# Mutational analysis of a minibinder against a NifB/NifX family protein

Target sequence: MRIAITARGSHPSSEVDESFGRAYWFLLFDTKTESYVAVDNTVIRNSQENAGVKAAELLKERNVNILLTGETGPKAFRSLVEKGIKVFHGASGSVEDTLNAWLEKGMIEAEHANSPGSPYCLVVQSKTLQVDAPKVLLDLLKP

Starting binder sequence: QVTARDVVRAYRELRRLLGLYPVPRDPNDPNTIQYRYAGPAELEAAGQAAEERRLYRRLLRLIREYRRQRRRRQ

The two are predicted to dock like this:
């Protein structure tokens, strides 16, 4: 599966960017290859309007299944849900730490947008998703 | 008893210590930068430092025990 994390820089040690559409970078992690692709978000983040909707379109084009971010606005959140992307809010610290925490314990999946002005700021349930074993471990298990 | 989760945790601990490796730029995706965690070659080479060697040996012990437990159930 592919997991997107909003980031302030291109390296996985970078801080999570709490903004979604206005984030500097998306770091895309592939759970099978255990690799990151850092995607520059400069064009979208500098859009006059609809940065969040445009960012959701980019993530769909990149076959992203999961988004870990700080917050999303109502338009962005609707667009992500319509594209079948599961959203997890409240990411903070480094990208690498956020990813590891999500893989270990899960995070509470968002049911609503959580940016200022959202009328749907509700408590969400914590879920643990099953993730296939990394390919590198499967190779180590060979005789 | 050793679980699959125990094996994955030990692997992730070692890969964090080894750090990330840059991946050659994909010419079909030039506006991206890529990184990966250690693959099999880097994991087998772990042991240049004592802590890396200790974690690698621990991972191998957990893998062997996990496989042994699964064989006994079948």
């Amino acid at each position: 599966m592919r997991i997107a994390i909003t980031a302030r820089g291109s390296h996985p040690s970078s801080e999570v960017d709490e903004s979604f559409g206005r984030a500097y970078w998306f770091l895309l992690f592939d759970t099978k290859t255990e690799s990151y692709v850092a995607v520059d978000n400069t064009v979208i983040r500098n859009s006059q309007e609809n940065a969040g909707v445009k960012a959701a379109e980019l993530l769909k084009e990149r076959n992203v299944n999961i988004l870990l971010t700080g917050e999303t606005g109502p338009k962005a959140f609707r667009s992500l849900v319509e594209k079948g992307i599961k959203v997890f809010h409240g990411a903070s610290g480094s990208v690498e730490d956020t990813l590891n925490a999500w893989l270990e314990k899960g995070m509470i999946e968002a049911e609503h947008a959580n940016s200022p002005g959202s009328p749907y700021c509700l408590v969400v349930q914590s879920k643990t998703l099953q993730v296939d074993a990394p390919k590198v471990l499967l190779d180590l298990l060979k005789p | 008893q050793v679980t699959a989760r125990d094996v994955v945790r030990a692997y992730r601990e070692l890969r964090r210590l080894l750090g990330l490796y840059p991946v050659p730029r994909d010419p079909n995706d030039p506006n991206t930068i890529q990184y990966r965690y250690a693959g099999p070659a880097e994991l087998e080479a772990a042991g240049q430092a004592a802590e890396e060697r200790r974690l690698y040996r621990r991972l191998l012990r957990l893998i062997r025990e996990y496989r042994r437990q699964r064989r006994r159930r079948q």

The target was a NifB/NifX family molybdenum-iron cluster-binding protein from an unclassified Desulfuromonas. Nothing was tested in the laboratory: all structures and changes in binding were computed.

The site combined a target strand spanning Glu34 to Asp40, a loop carrying His11 and Pro12, and helical surfaces around Leu103 and Leu137. The 74-residue binder paired its strand 2 with the target strand through backbone hydrogen bonds, while its helices met the target's helices. Below, residues belong to the binder unless assigned to the target.

## The paired strand and helix 3

Round 1 tested Y35W in strand 2, where Tyr35 rested against target His11 and Pro12 and paired with the backbone of target Tyr36. Predicted affinity increased, and the variant became the running best. Trp35 kept those contacts, packed against target Tyr36 and hydrogen-bonded to the backbone of target Ser10. The larger indole, with its NH donor, probably fitted this loop better, although Tyr37 lost a backbone hydrogen bond to target Glu34.

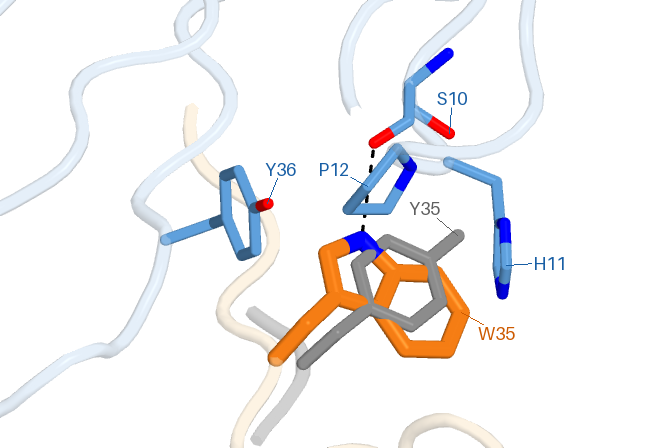
Y35W beside target Ser10, His11, Pro12 and Tyr36, with the old side chain gray, the new one orange and target residues blue. The close-ups each come from a single predicted structure, whose polar contacts are dashed; the text goes by what most predictions agree on, which may be fewer bonds.

Round 2 introduced R70V in helix 3, where Arg70 had no lasting contact with the target. Predicted affinity was essentially unchanged, and the mutation was not kept. Val70 likewise found no partner.

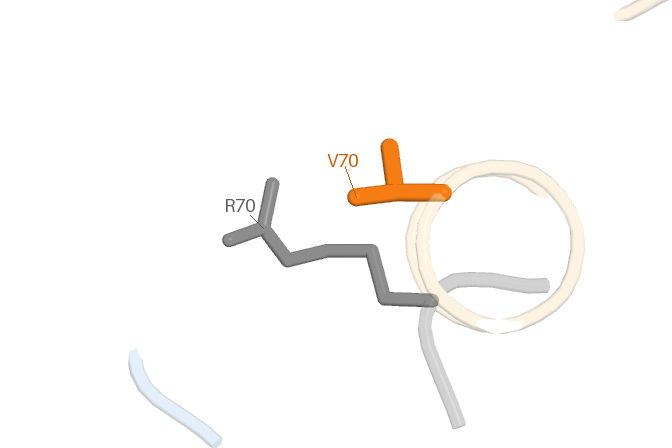
R70V, with no target residue near enough to be drawn.

## Helix 1 and the surrounding contacts

Round 3 combined Y11L+R15Y+W35H. In helix 1, Tyr11 had touched target Leu137 and Arg15 had formed a salt bridge with target Glu34, while Trp35 lay against the target loop. The variant came out far behind in the prediction and could not be placed reliably. Losing a charge pair while shrinking two aromatic residues may have removed too much of the interface.

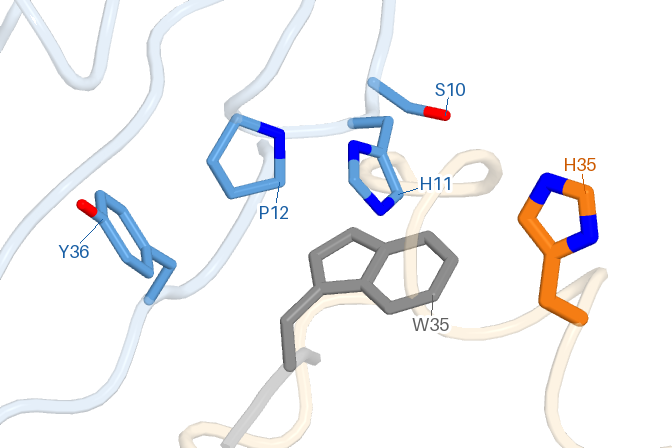
W35H laid onto the earlier pose, near target Ser10, His11, Pro12 and Tyr36.

In round 4, Y11E+D29Q replaced Tyr11, next to target Leu137, and Asp29, a loop residue salt-bridged to target Arg62. Predicted affinity decreased sharply, and the binding geometry became uncertain. Glu11 may have been repelled by nearby target Glu34, and neutral Gln29 could not preserve the salt bridge.

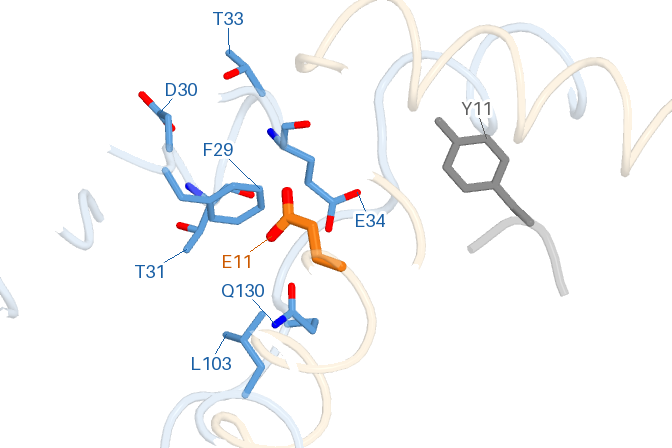
Y11E laid onto the earlier pose, near target Phe29, Glu34 and Leu103.

Round 5 tested D29Y+R36Y+R67Y. Asp29 had paired with target Arg62, Arg36 in strand 2 had grazed target Ser35, and Arg67 in helix 3 had brushed the target's last three residues. This was a much poorer predicted binder, with no dependable pose. Either the lost salt bridge or the bulky new rings could have been responsible.

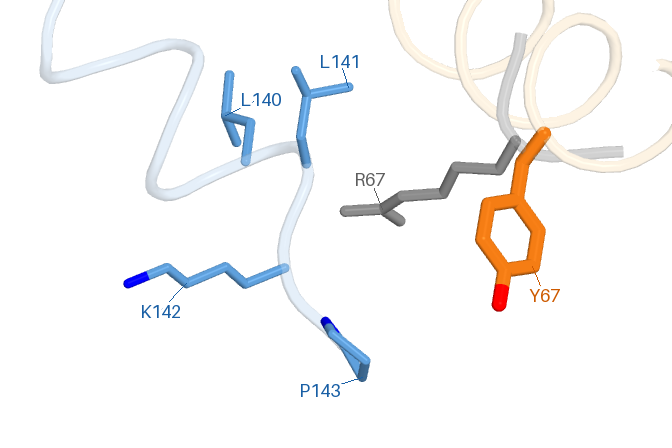
R67Y laid onto the earlier pose, near target Leu140 to Pro143.

Round 6, Y11H+L43V, changed Tyr11, still against target Leu137, and Leu43 in helix 2, which had no stable partner. Predicted affinity was far lower, and the model gave no reliable arrangement. The smaller, more polar histidine may have suited the target leucine less well, or valine may have destabilized helix 2.

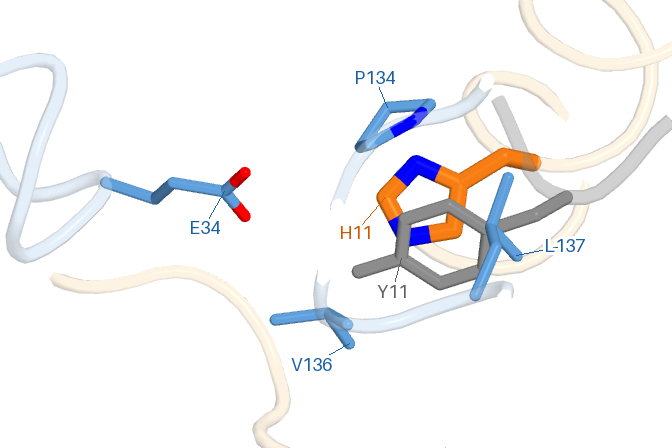
Y11H near target Glu34, Pro134, Val136 and Leu137.

## The interface margins and strand 2

Round 7 placed L59W in helix 3, where Leu59 made no consistent target contact. The variant came out about level in the prediction and was set aside. Trp59 reached target Leu141, but the added hydrophobic contact brought no evident benefit.

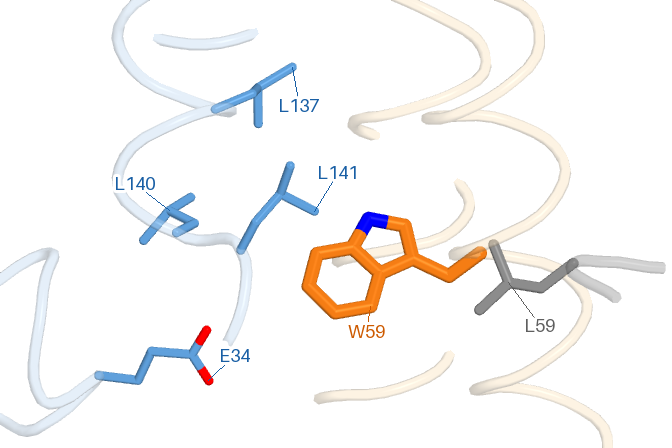
L59W near target Glu34, Leu137, Leu140 and Leu141.

Round 8 introduced A4R+Q34R+Q48R. Gln34 in strand 2 had rested on target Val37, whereas Ala4 in helix 1 and Gln48 in helix 3 lacked steady partners. Predicted affinity was higher, and all three mutations were carried forward. Arg4 lay against target Glu104 and Ala133, Arg34 stayed on target Val37, and Arg48 remained free. Arg12 also gained a salt bridge to target Asp97. Added positive charge plausibly complemented this acidic surface, though no single mutation could be credited.

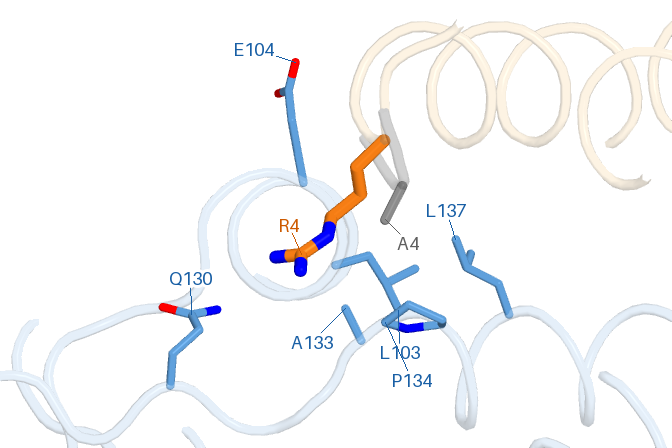
A4R with the old binder laid onto the new pose, near target Leu103, Glu104 and Ala133.

In round 9, Y37E+I63M altered Tyr37 in strand 2, which packed against target Glu34 and Tyr36, and Ile63 in helix 3, then without a stable contact. Predicted affinity decreased greatly, leaving no trustworthy pose. A likely cause was the exchange of an aromatic ring for a negative charge near target Glu34 and Glu96, although Met63 may have contributed.

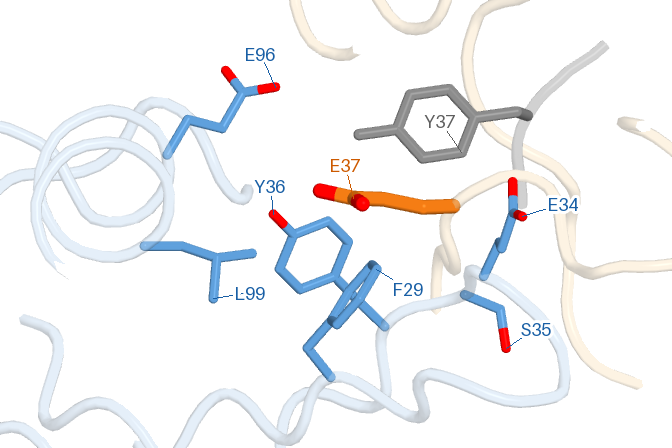
Y37E laid onto the earlier pose, near target Phe29, Glu34, Tyr36 and Glu96.

## Helices 1 and 3 around target Glu34 and Leu137

Round 10 tested Y11R+I63A. Tyr11 now touched target Glu34 and Leu140, and Ile63 still had no partner. The variant came out ahead in the prediction and became the running best. Arg11 formed a salt bridge with target Glu34, Ala63 and Val7 met target Leu141, and Arg4 moved from target Ala133 to Pro134 and Leu137. Arginine offered a charge pair that earlier residues at position 11 had probably lacked, while the small alanine may have let helix 3 approach more closely.

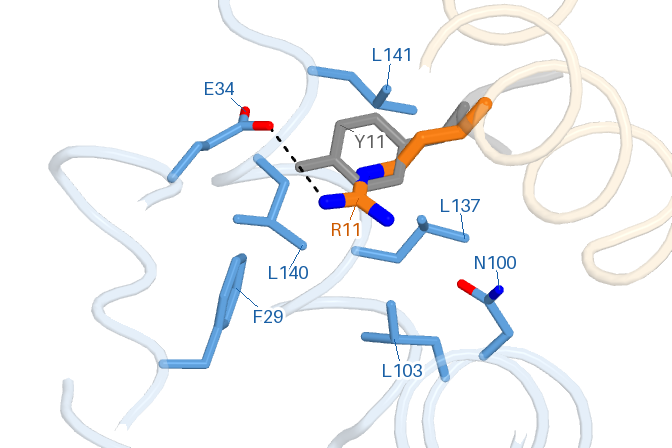
Y11R near target Phe29, Glu34, Leu103 and Leu137.

Round 11 combined R12A+L18A+R70V. In helix 1, Arg12 had contacted target Asn100 and Leu18 had no steady partner; Arg70 had by now acquired a salt bridge to target Asp132 and a contact with target Pro134. Predicted affinity increased, and the set was retained. Ala12 only grazed target Asn100, Ala18 stayed free, and Val70 lightly touched target Leu138. These contacts did not explain the gain.

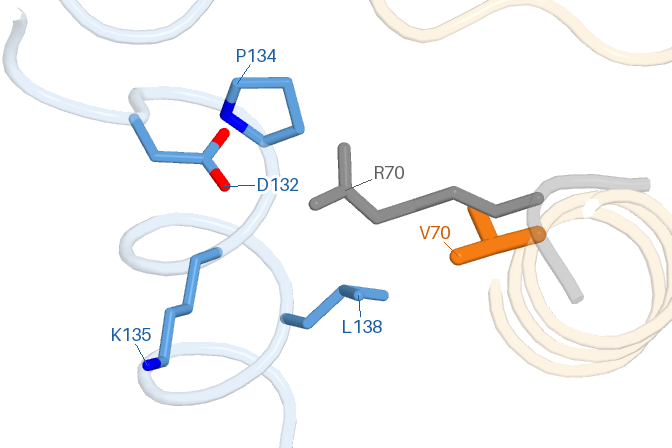
R70V near target Asp132, Pro134, Lys135 and Leu138.

Round 12 made the single mutation R15L, at a residue salt-bridged to target Glu34. The result was a better predicted binder and the new running best. Leu15 settled on target Leu137 in a shifted pose, which also brought Arg11 onto that leucine and Arg4 and Val8 onto target Leu141. With Arg11 already pairing with target Glu34, position 15 was probably more useful as a hydrophobic contact.

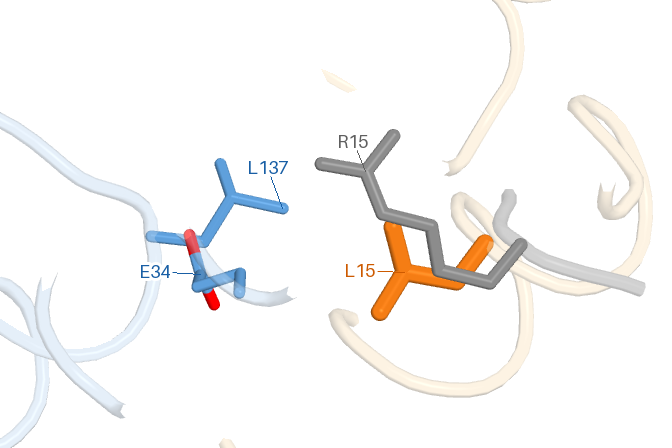
R15L near target Glu34 and Leu137.

## Contacts across the helices and strands

Round 13 tested L14A+L20K+Y66N. Leu14 in helix 1 had packed against target Leu137, Leu20 in strand 1 had covered target His11 and Pro12, and Tyr66 in helix 3 had skimmed target Leu141. Predicted affinity was much lower, and the binder's position became uncertain. Smaller or more polar side chains presumably weakened nonpolar packing on both patches.

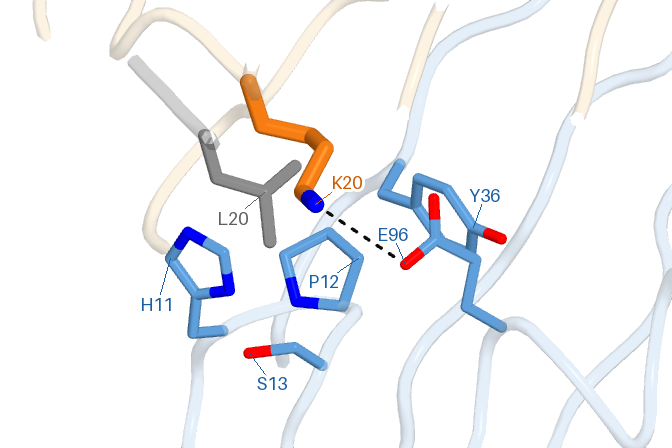
L20K near target His11, Pro12, Tyr36 and Glu96.

Round 14 introduced R11Y+W35Y+V70L. Arg11 had engaged target Glu34, Leu137 and Leu138, Trp35 the target loop and Tyr36, and Val70 target Pro143. The variant came out far behind in the prediction. Tyr11 hydrogen-bonded to target Glu34, Tyr35 kept the bond to target Ser10, and Leu70 had no lasting contact. The pose shifted, pulling Leu14 and Leu15 off target Leu137, which probably compounded the loss of the salt bridge.

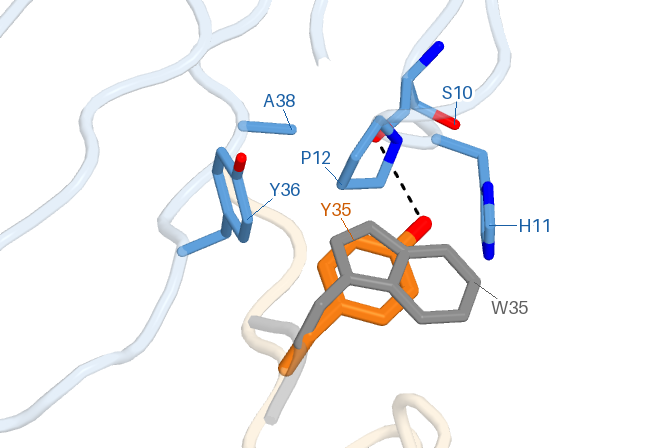
W35Y near target Ser10, His11, Pro12, Tyr36 and Ala38.

In round 15, R4I+D29N replaced Arg4, which hydrogen-bonded to the backbones of target Leu103 and Leu141, and Asp29, the partner of target Arg62. Predicted affinity decreased. In a shifted pose, Ile4 lay against target Glu104, Pro134 and Leu137, while Asn29 scarcely reached target Arg62. The new packing apparently did not make up for the lost polar interactions.

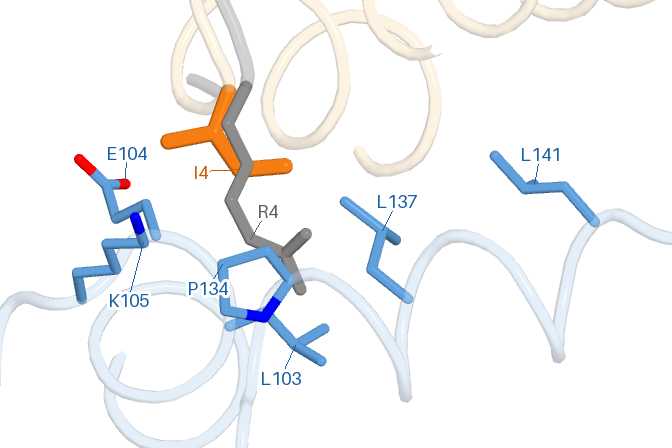
R4I near target Leu103, Glu104, Pro134, Leu137 and Leu141.

Round 16 tested R11Y+W35Y+L59Y. Arg11 had paired with target Glu34, Trp35 had lain on the target loop, and Leu59 now rested on target Leu140. This was a far poorer predicted binder. Tyr11 made a hydrogen bond in place of the salt bridge, Tyr35 lacked the bond to target Ser10, and Tyr59 bonded to the backbone of target Leu137. As the pose moved, Arg4 and Val7 lost their packing on target Leu141. Together with round 14, this suggested that the two original tyrosines, as a pair, suited the remodelled interface poorly.

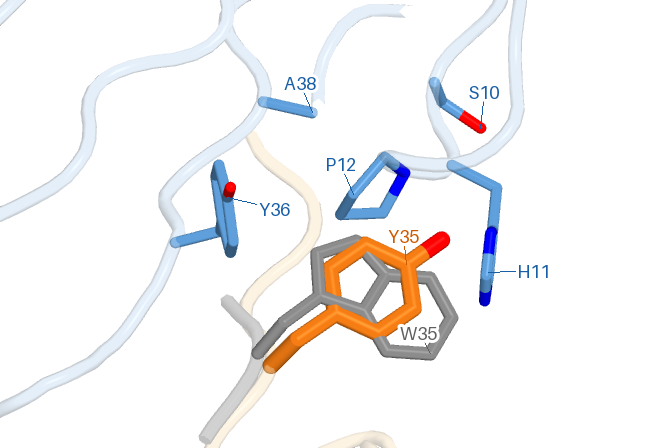
W35Y among target Ser10, His11, Pro12, Tyr36 and Ala38.

## The whole interface

The overall best design came from round 12 and carried A4R+Y11R+R12A+R15L+L18A+Q34R+Y35W+Q48R+I63A+R70V. Its predicted affinity was far higher than that of the starting binder, and its interface was modelled with confidence.

Final binder sequence: QVTRRDVVRARAELLRLAGLYPVPRDPNDPNTIRWRYAGPAELEAAGRAAEERRLYRRLLRLAREYRRQVRRRQ

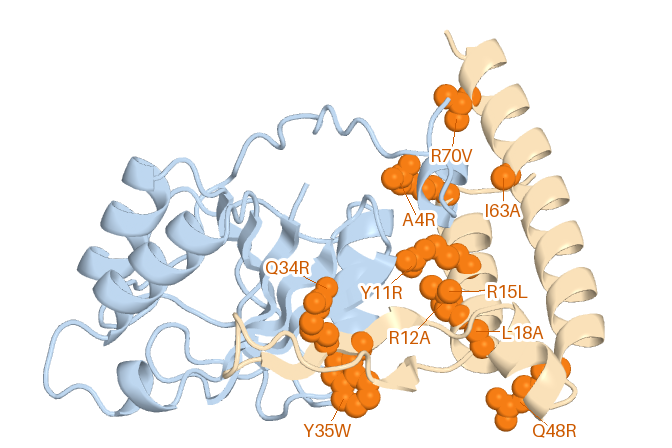
The final complex, with the target pale blue, the binder pale orange and side chains that differ from the start as orange spheres.

The predictions favored a binder that paired its backbone with the target strand through positions 31, 33 and 35. Tryptophan at 35 and leucine at 20 covered target His11 and Pro12, and tyrosine at 37 met target Tyr36 and Glu96. The target's Leu137, Leu140 and Leu141 were best matched by aliphatic side chains at binder positions 7, 8, 14, 15, 59, 60 and 63. Around this patch, the favored polar anchors were Arg11 for target Glu34, Asp29 for target Arg62, and Arg4 for the target backbone.

Only the gains from Trp35 and Leu15 were isolated by single mutations; the other preferences were inferred from combined mutations and modelled contacts. With that caveat, the predictions argued against acidic residues at 11 or 37, removing the charge at 29, restoring tyrosine at both 11 and 35, and replacing the leucines at 14 and 20 with small or charged residues.